# Side-chain replacements in a minibinder against a conjugal transfer protein

The binder covers a surface of a gammaproteobacterial conjugal transfer protein where an N-terminal loop and short strands lie beside helices. Nonpolar side chains make up much of this surface, interspersed with polar and basic ones. The binder is a helical protein of 73 residues.

Target sequence: MNDIDFTLCSVPMLYSRNKSKEYQERIIKKLTVLLAFMKTNDLLKANPFNSDGSLNKEFIIKKSDATADGVEMFKKVIPGWFSYLDKGGNIDNITRLEKGLEKIRKPA

Starting binder sequence: NLEKDKEKAYTLLEKGRAVLRKGKKILSKEKLIAILKYIVRYAKRKGLEDDRAYFLGLAYEYDEELFNIVKNA

Co-folded model of the target and the binder:
Amino acid sequence: MNDIDFTLCSVPMLYSRNKSKEYQERIIKKLTVLLAFMKTNDLLKANPFNSDGSLNKEFIIKKSDATADGVEMFKKVIPGWFSYLDKGGNIDNITRLEKGLEKIRKPA
Amino acid sequence: NLEKDKEKAYTLLEKGRAVLRKGKKILSKEKLIAILKYIVRYAKRKGLEDDRAYFLGLAYEYDEELFNIVKNA
């Protein structure tokens, strides 16, 4: 049982890791797709999007900001999707996220 | 220099993940533990709670045993 509210995902930390405009644009696009998926599937307790629909670049997802399924996604699924993207994968292809969530949730 | 230490930690974590997923290659887990403990202790001393929480999260994602070692730093 963990009582430390550690970070699952930090937009500002990932955004600032590289100053290249191309890198930063790719980070924003990747996190927008991921976090929209998570919000749509009730994996977050907080809203990472501004009122205009854009990603809040200062948003930090703590363990407490995710549901139990959301935490499991960050542990078991999301790193593999990031790895797929790093190998030239299509950011709009969320199949790994969908199948991973299906495994976590098993039909009720 | 915190930014330089963050980049070191990212590099070590990426190498560690690749080695563990592909089986055994030379990665000093002791070296990874040492750099993460340093970063977490430094962030705690300087009141950098977001940095501390972030690197604890990276440790958790990498290896739950590593997280437990580092969280007590």

No binder described here has been made or assayed; all structures and binding effects are computed.

In the starting model, binder helix 3 supplies most of the interface, including a backbone hydrogen bond from Ala53 to target Thr7. Helix 4 meets target Ile4, Phe6 and Lys75, and helix 1 reaches target Arg17. Each mutant is built on and compared with the baseline, the best design up to that point. Replacements always refer to the binder.

## Glu61Ile

Glu61, in binder helix 3, rests against target Pro79. With isoleucine here, the binder is predicted to bind more strongly than the starting design.

Ile61 contacts target Leu8, and binder Tyr10 gains a contact with target Met13. A compact aliphatic side chain probably suits this nonpolar patch better than a carboxylate, which is costly to remove from water. This mutant becomes the baseline.

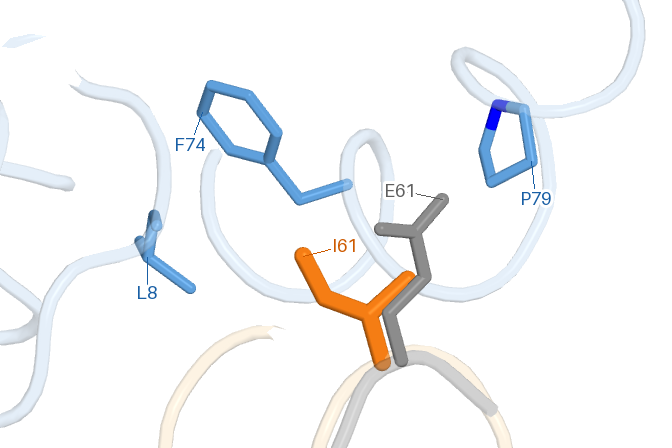
Glu61Ile, with the old side chain in gray, the new one in orange, and target Leu8, Phe74 and Pro79 in blue. Throughout, dashed lines are the polar contacts of just the one model drawn; the text goes by what most predictions agree on, which may be fewer bonds.

## Ala53Glu/Tyr54Phe/Gly57Asn

In helix 3, Ala53 makes the backbone hydrogen bond to target Thr7, Tyr54 lies against target Ser10 and Met13, and Gly57 grazes target Phe6 and Thr7. If the binder acquires all three replacements, the complex is expected to be far less stable.

No reliable binding geometry emerges, so new contacts cannot be assigned. Larger side chains at 53 and 57 may hold the helix away from the target backbone, but their effects cannot be separated from the loss of the tyrosine hydroxyl. The baseline is retained.

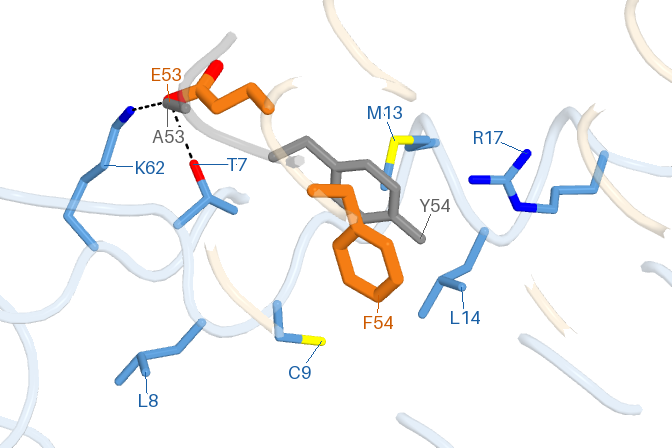
Tyr54Phe and Ala53Glu, shown with target residues including Thr7, Met13 and Lys62.

## Lys71Ile

Binder Lys71, in helix 4, contacts target Ile4. The predicted outcome of Lys71Ile is a complex of essentially unchanged stability.

Ile71 touches target Asn2 as well as Ile4, while binder Tyr10 loses target Met13. The hydrocarbon portion of lysine may already supply what this peripheral site can use. The replacement is not kept.

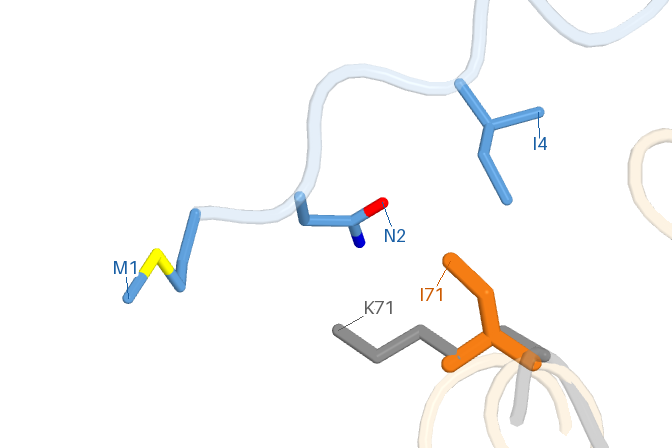
Lys71Ile beside target Met1, Asn2 and Ile4.

## Ile61Trp

Ile61 of helix 3 sits against target Leu8. With tryptophan in its place, modelled binding deteriorates sharply relative to the baseline.

The mutant cannot be placed on the target with confidence. Both residues are hydrophobic, so size or shape is the likely cause: the rigid indole may not fit where isoleucine does. Ile61 stays.

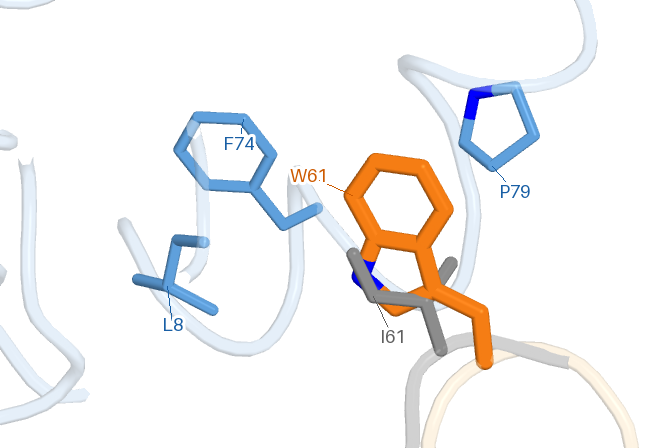
Ile61Trp with target Leu8, Phe74 and Pro79.

## Lys22Gln

Lys22, in binder helix 1, has no persistent contact with the target. As for its replacement by glutamine, the binder is predicted to bind about as well as before.

Gln22 also finds no partner, suggesting that the charge here matters little to the interface. The baseline is unchanged.

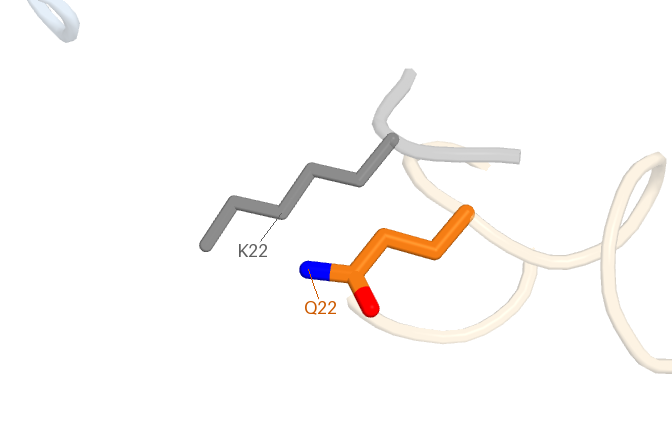
Lys22Gln, with the old binder superimposed on the new pose and no target residue near enough to draw.

## Tyr60Lys

Tyr60, in helix 3, nestles against target Phe6, Val71 and Lys75. As far as predicted binding goes, Tyr60Lys is strongly detrimental.

The model yields no dependable arrangement of the two chains. The replacement removes an aromatic ring from a largely nonpolar site and may bring a positive charge near target Lys75; either could contribute. The baseline keeps Tyr60.

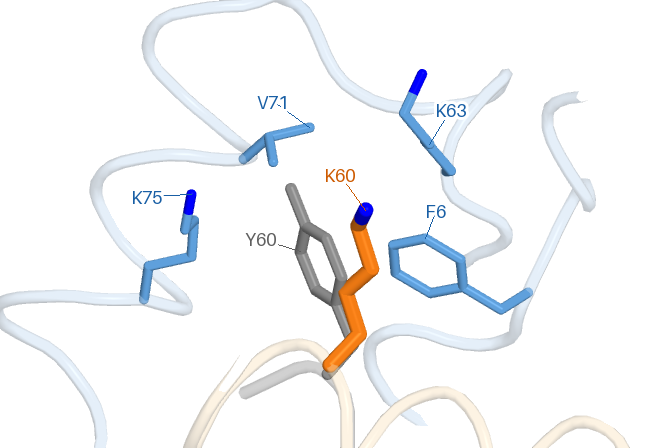
Tyr60Lys among target Phe6, Lys63, Val71 and Lys75.

## Ala53Ser/Gly57Tyr/Glu64Tyr

Ala53 and Gly57 of helix 3 lie by target Thr7, with Gly57 also brushing target Phe6, while Glu64 of helix 4 forms a salt bridge with target Lys75. On evaluation, this triple mutant is predicted to bind far more weakly than the baseline.

Its position on the target is uncertain. Crowding at 57 and loss of the salt bridge are both plausible causes, but no single replacement can be held responsible. None is carried forward.

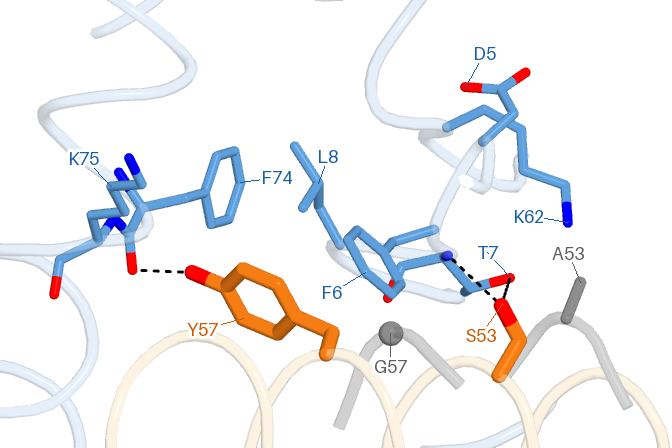
Ala53Ser and Gly57Tyr, shown with target residues including Phe6, Thr7 and Leu8.

## Gly57Asn

Gly57, which lightly touches target Phe6 and Thr7, is now replaced alone. Assuming the binder acquires this asparagine, the computed complex is far less stable.

Again no well-defined bound arrangement results. Gly57Asn is therefore sufficient to explain the earlier Ala53Glu/Tyr54Phe/Gly57Asn result, although the other two replacements are not shown to be harmless. Glycine probably permits a close approach of helix 3 that a side chain disturbs, and it is retained.

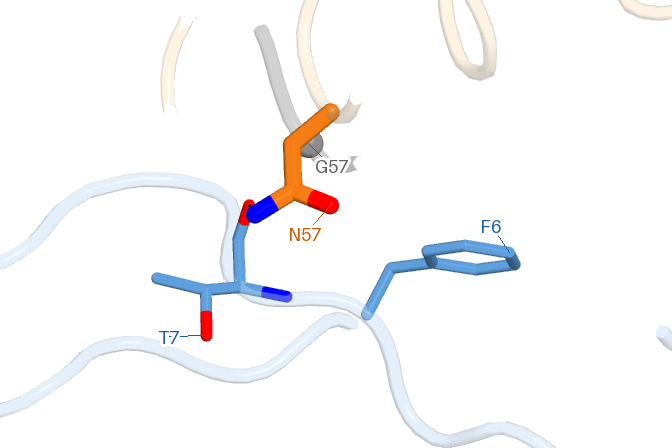
Gly57Asn next to target Phe6 and Thr7.

## Asp50Glu

Asp50, in helix 3, makes only marginal contact with target Met13 and Ile60. The modelled outcome of Asp50Glu is stabilization of the complex.

Glu50 still touches the target only lightly, but its reach extends to target Thr7 and Lys62. Binder Tyr10 loses target Met13. The extra methylene may bring the carboxylate closer to the lysine's positive charge, though such faint contacts are weak evidence. This mutant becomes the baseline.

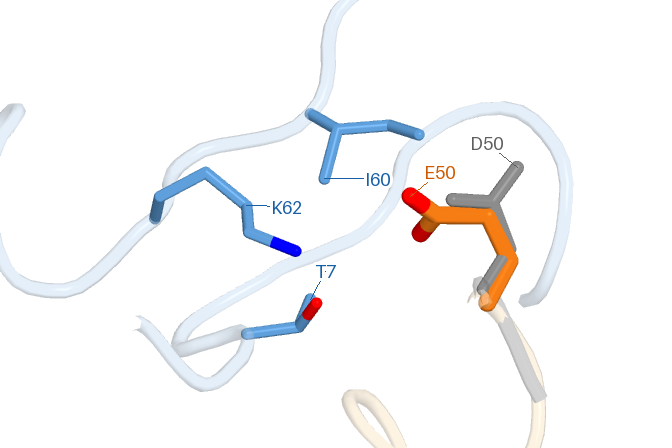
Asp50Glu with target Thr7, Ile60 and Lys62.

## Leu58Glu

Leu58 belongs to helix 3 but does not consistently touch the target. With Leu58Glu, predicted binding holds steady against the baseline.

Glu58 likewise makes no lasting contact, which probably explains why the charge is tolerated. Binder Glu50 gains a hydrogen bond to target Thr7 and firmer contact with target Ile60, without evident net benefit. The replacement is set aside.

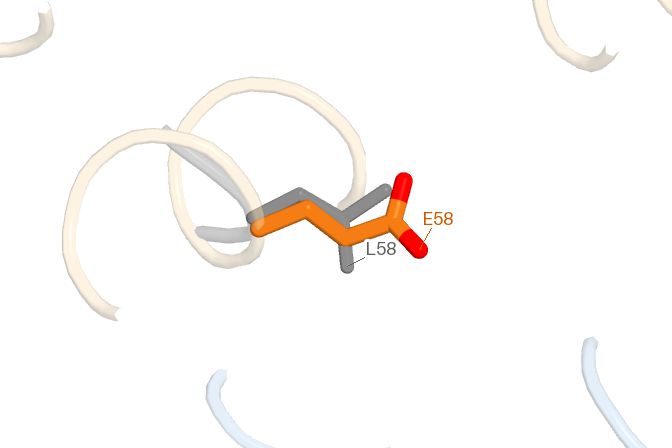
Leu58Glu, with no target residue close enough to be shown.

## Gly57Trp/Glu64Gln/Lys71Phe

In the baseline, Gly57 skims target Phe6 and Thr7, Glu64 lies against target Lys75 and pairs with its charge, and Lys71 just reaches target Ile4. As for the three replacements together, the binder ends up with worse predicted binding.

The binder shifts on the target. Trp57 contacts target Phe6, Leu8, Phe74 and Lys75, Phe71 contacts target Asn2 and Ile4, and Gln64 has no stable partner. Binder Arg21 now meets target Pro79 and hydrogen bonds to its backbone, and Glu50 hydrogen bonds to target Thr7.

In exchange, binder Tyr54, Leu56 and Tyr60 lose target Ser10, Ile4 and Val71, respectively. A large ring at 57 thus seems to be accommodated at the expense of established packing, although the lost salt bridge may also contribute. The baseline stands.

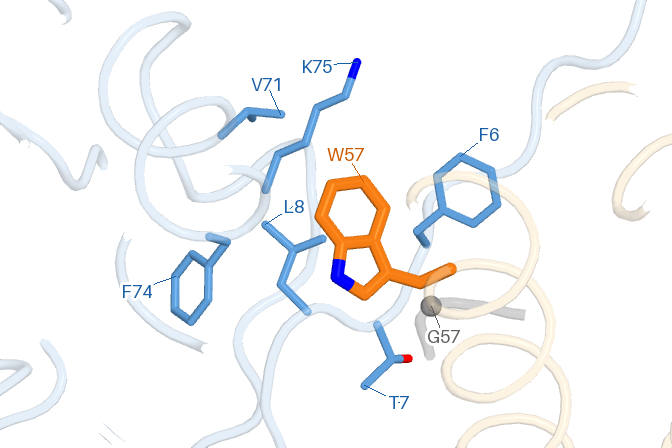
Gly57Trp, shown with target residues including Phe6, Leu8, Phe74 and Lys75.

## Leu32Arg

Leu32, in binder helix 2, makes no sustained contact with the target. For binding, Leu32Arg is predicted to be beneficial.

Arg32 does not engage the target either. Elsewhere, binder Tyr54 gains target Thr7 and binder Tyr62 gains target Pro79. The effect may be indirect, but the contacts do not explain how it arises. The replacement joins the baseline.

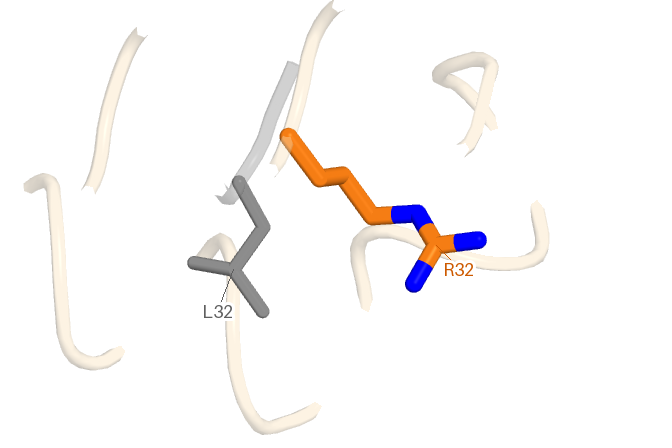
Leu32Arg, with no target residue within drawing distance.

## Glu64Arg

Glu64 of helix 4 forms the salt bridge to target Lys75. Evaluated with arginine at this position, the binder is expected to bind more weakly than the baseline.

Arg64 places a positive charge close to that same lysine. Turning an attraction into a repulsion is the likely cause, and Glu64 is kept.

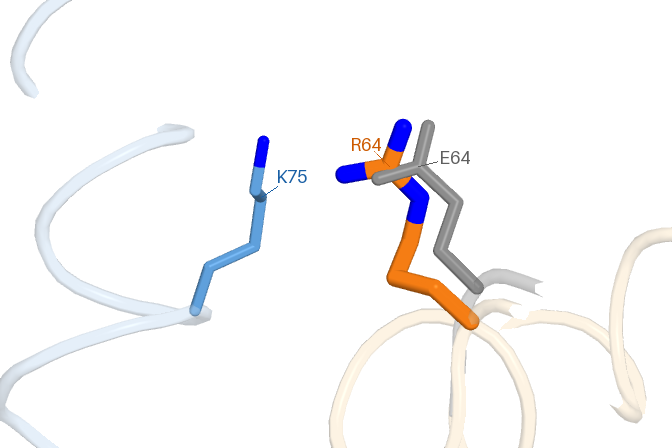
Glu64Arg beside target Lys75.

## Leu13Ile/Arg17Glu/Tyr60Phe

In helix 1, binder Leu13 has no regular target contact, while binder Arg17 lies against the like-charged target Arg17, which happens to share its number. Tyr60 of helix 3 contacts target Phe6, Val71 and Lys75. If the binder takes on all three replacements, the complex is predicted to be more stable.

Binder Glu17 forms a salt bridge with target Arg17. Phe60 keeps the tyrosine's contacts and adds target Leu8, and Ile13 remains out of contact. Charge complementarity and a less polar ring could each help, but neither is tested alone. All three replacements enter the baseline.

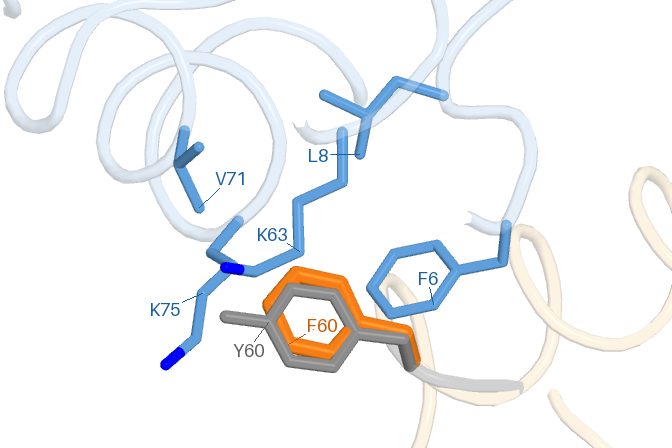
Tyr60Phe among target Phe6, Leu8, Lys63, Val71 and Lys75.

## Ile61His

Binder Ile61 now rests on target Leu8 and Phe74. The computed outcome of Ile61His is a large destabilization of the complex.

His61 hydrogen bonds to the backbone of target Phe74 and touches target Pro79, but gives up the isoleucine's packing. Binder Glu50 loses a salt bridge to target Lys62, and binder Tyr54 and Tyr62 lose target Thr7 and Pro79, respectively. The polar ring's hydrogen bond apparently cannot make up for the aliphatic fit. Ile61 is retained.

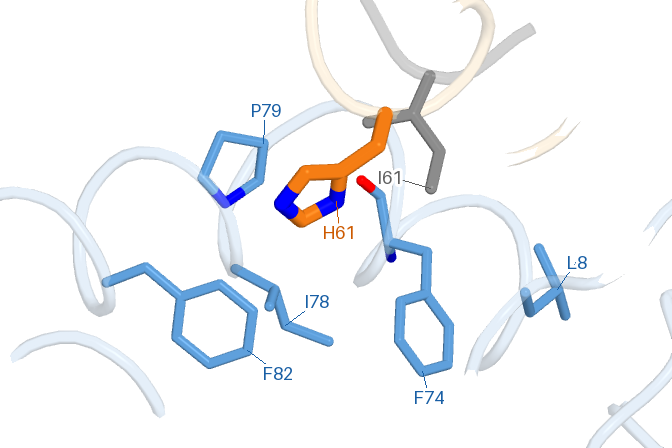
Ile61His with target Leu8, Phe74, Ile78, Pro79 and Phe82.

## Glu14Met/Arg52Gly/Phe67Gln

Glu14 of helix 1 forms a salt bridge with target Arg17, Arg52 of helix 3 grazes target Ile4, and Phe67 of helix 4 leans on target Phe6. With all three replaced, modelled binding stays level with the baseline.

Met14 and Gly52 make no persistent contacts, and Gln67 only brushes target Phe6. Binder Leu56 gains target Phe6, while Ile61 loses target Leu8. Leu56 may compensate for the missing ring, and binder Glu17 may suffice to pair with target Arg17, though opposing effects could also cancel. The mutant is not adopted.

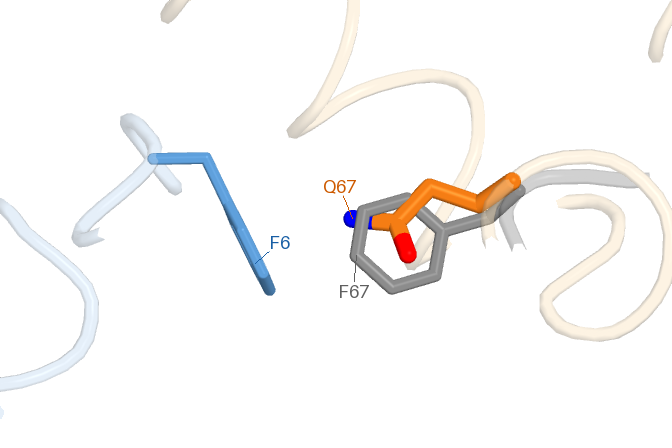
Phe67Gln next to target Phe6.

## Asp51Phe

Asp51, in helix 3, makes glancing contact with target Met13. As for Asp51Phe, the binder is expected to bind about as well as the baseline.

Phe51 settles against target Met13, as does binder Tyr10. The added contact brings no clear gain, possibly because the ring stays partly exposed. Asp51 is kept.

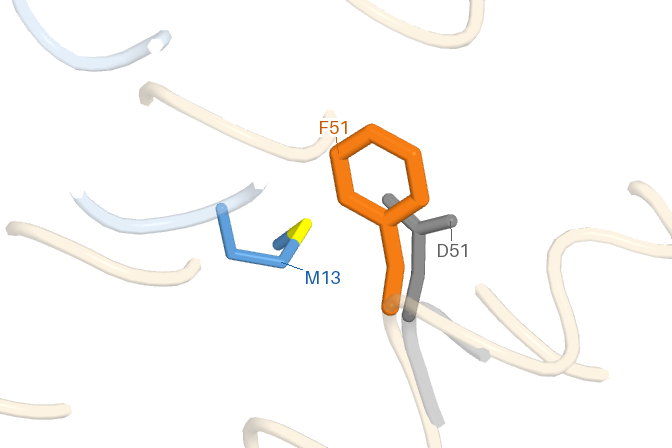
Asp51Phe beside target Met13.

## The final design and what the target favors

The best design overall carries Leu13Ile/Arg17Glu/Leu32Arg/Asp50Glu/Tyr60Phe/Glu61Ile. It is predicted to bind far better than the starting design, and its interface is modelled with confidence.

Final binder sequence: NLEKDKEKAYTLIEKGEAVLRKGKKILSKEKRIAILKYIVRYAKRKGLEEDRAYFLGLAFIYDEELFNIVKNA

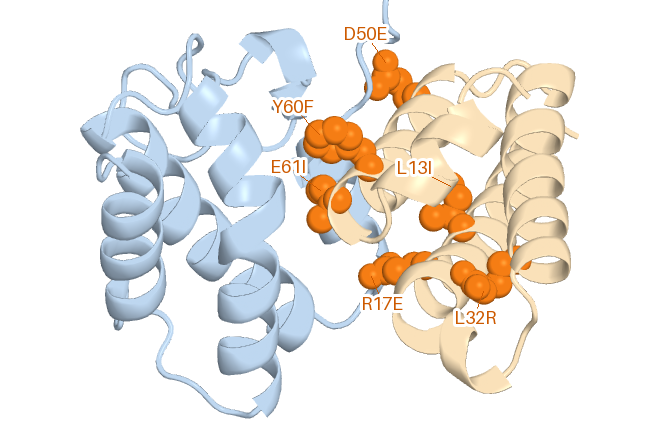
The final complex, with the target in pale blue, the binder in pale orange, and side chains that differ from the start as orange spheres.

The predictions favor a binder whose helix 3 lies close to the target, with Ala53 hydrogen bonded through its backbone to target Thr7 and glycine at 57. The nonpolar center is best served by an aromatic ring at 60, against target Phe6, Leu8, Val71 and Lys75, and a compact aliphatic residue at 61, against target Leu8 and Phe74. Binder Tyr10, Tyr54, Leu56, Tyr62 and Phe67 extend the packing, although their individual contributions are not isolated.

Around this center, the models favor acidic side chains opposite the target's basic ones: binder Glu50 with target Lys62, Glu64 with target Lys75, and Glu17 with target Arg17, the last supported only as part of a combined mutant. Arginine at binder position 32 is also favored, for reasons that remain unclear.

Extra hydrophobic contact at binder positions 51 and 71 offers little predicted gain. The changes to avoid are added bulk at 57, lysine in place of the ring at 60, a polar or oversized residue at 61, and a positive charge at 64.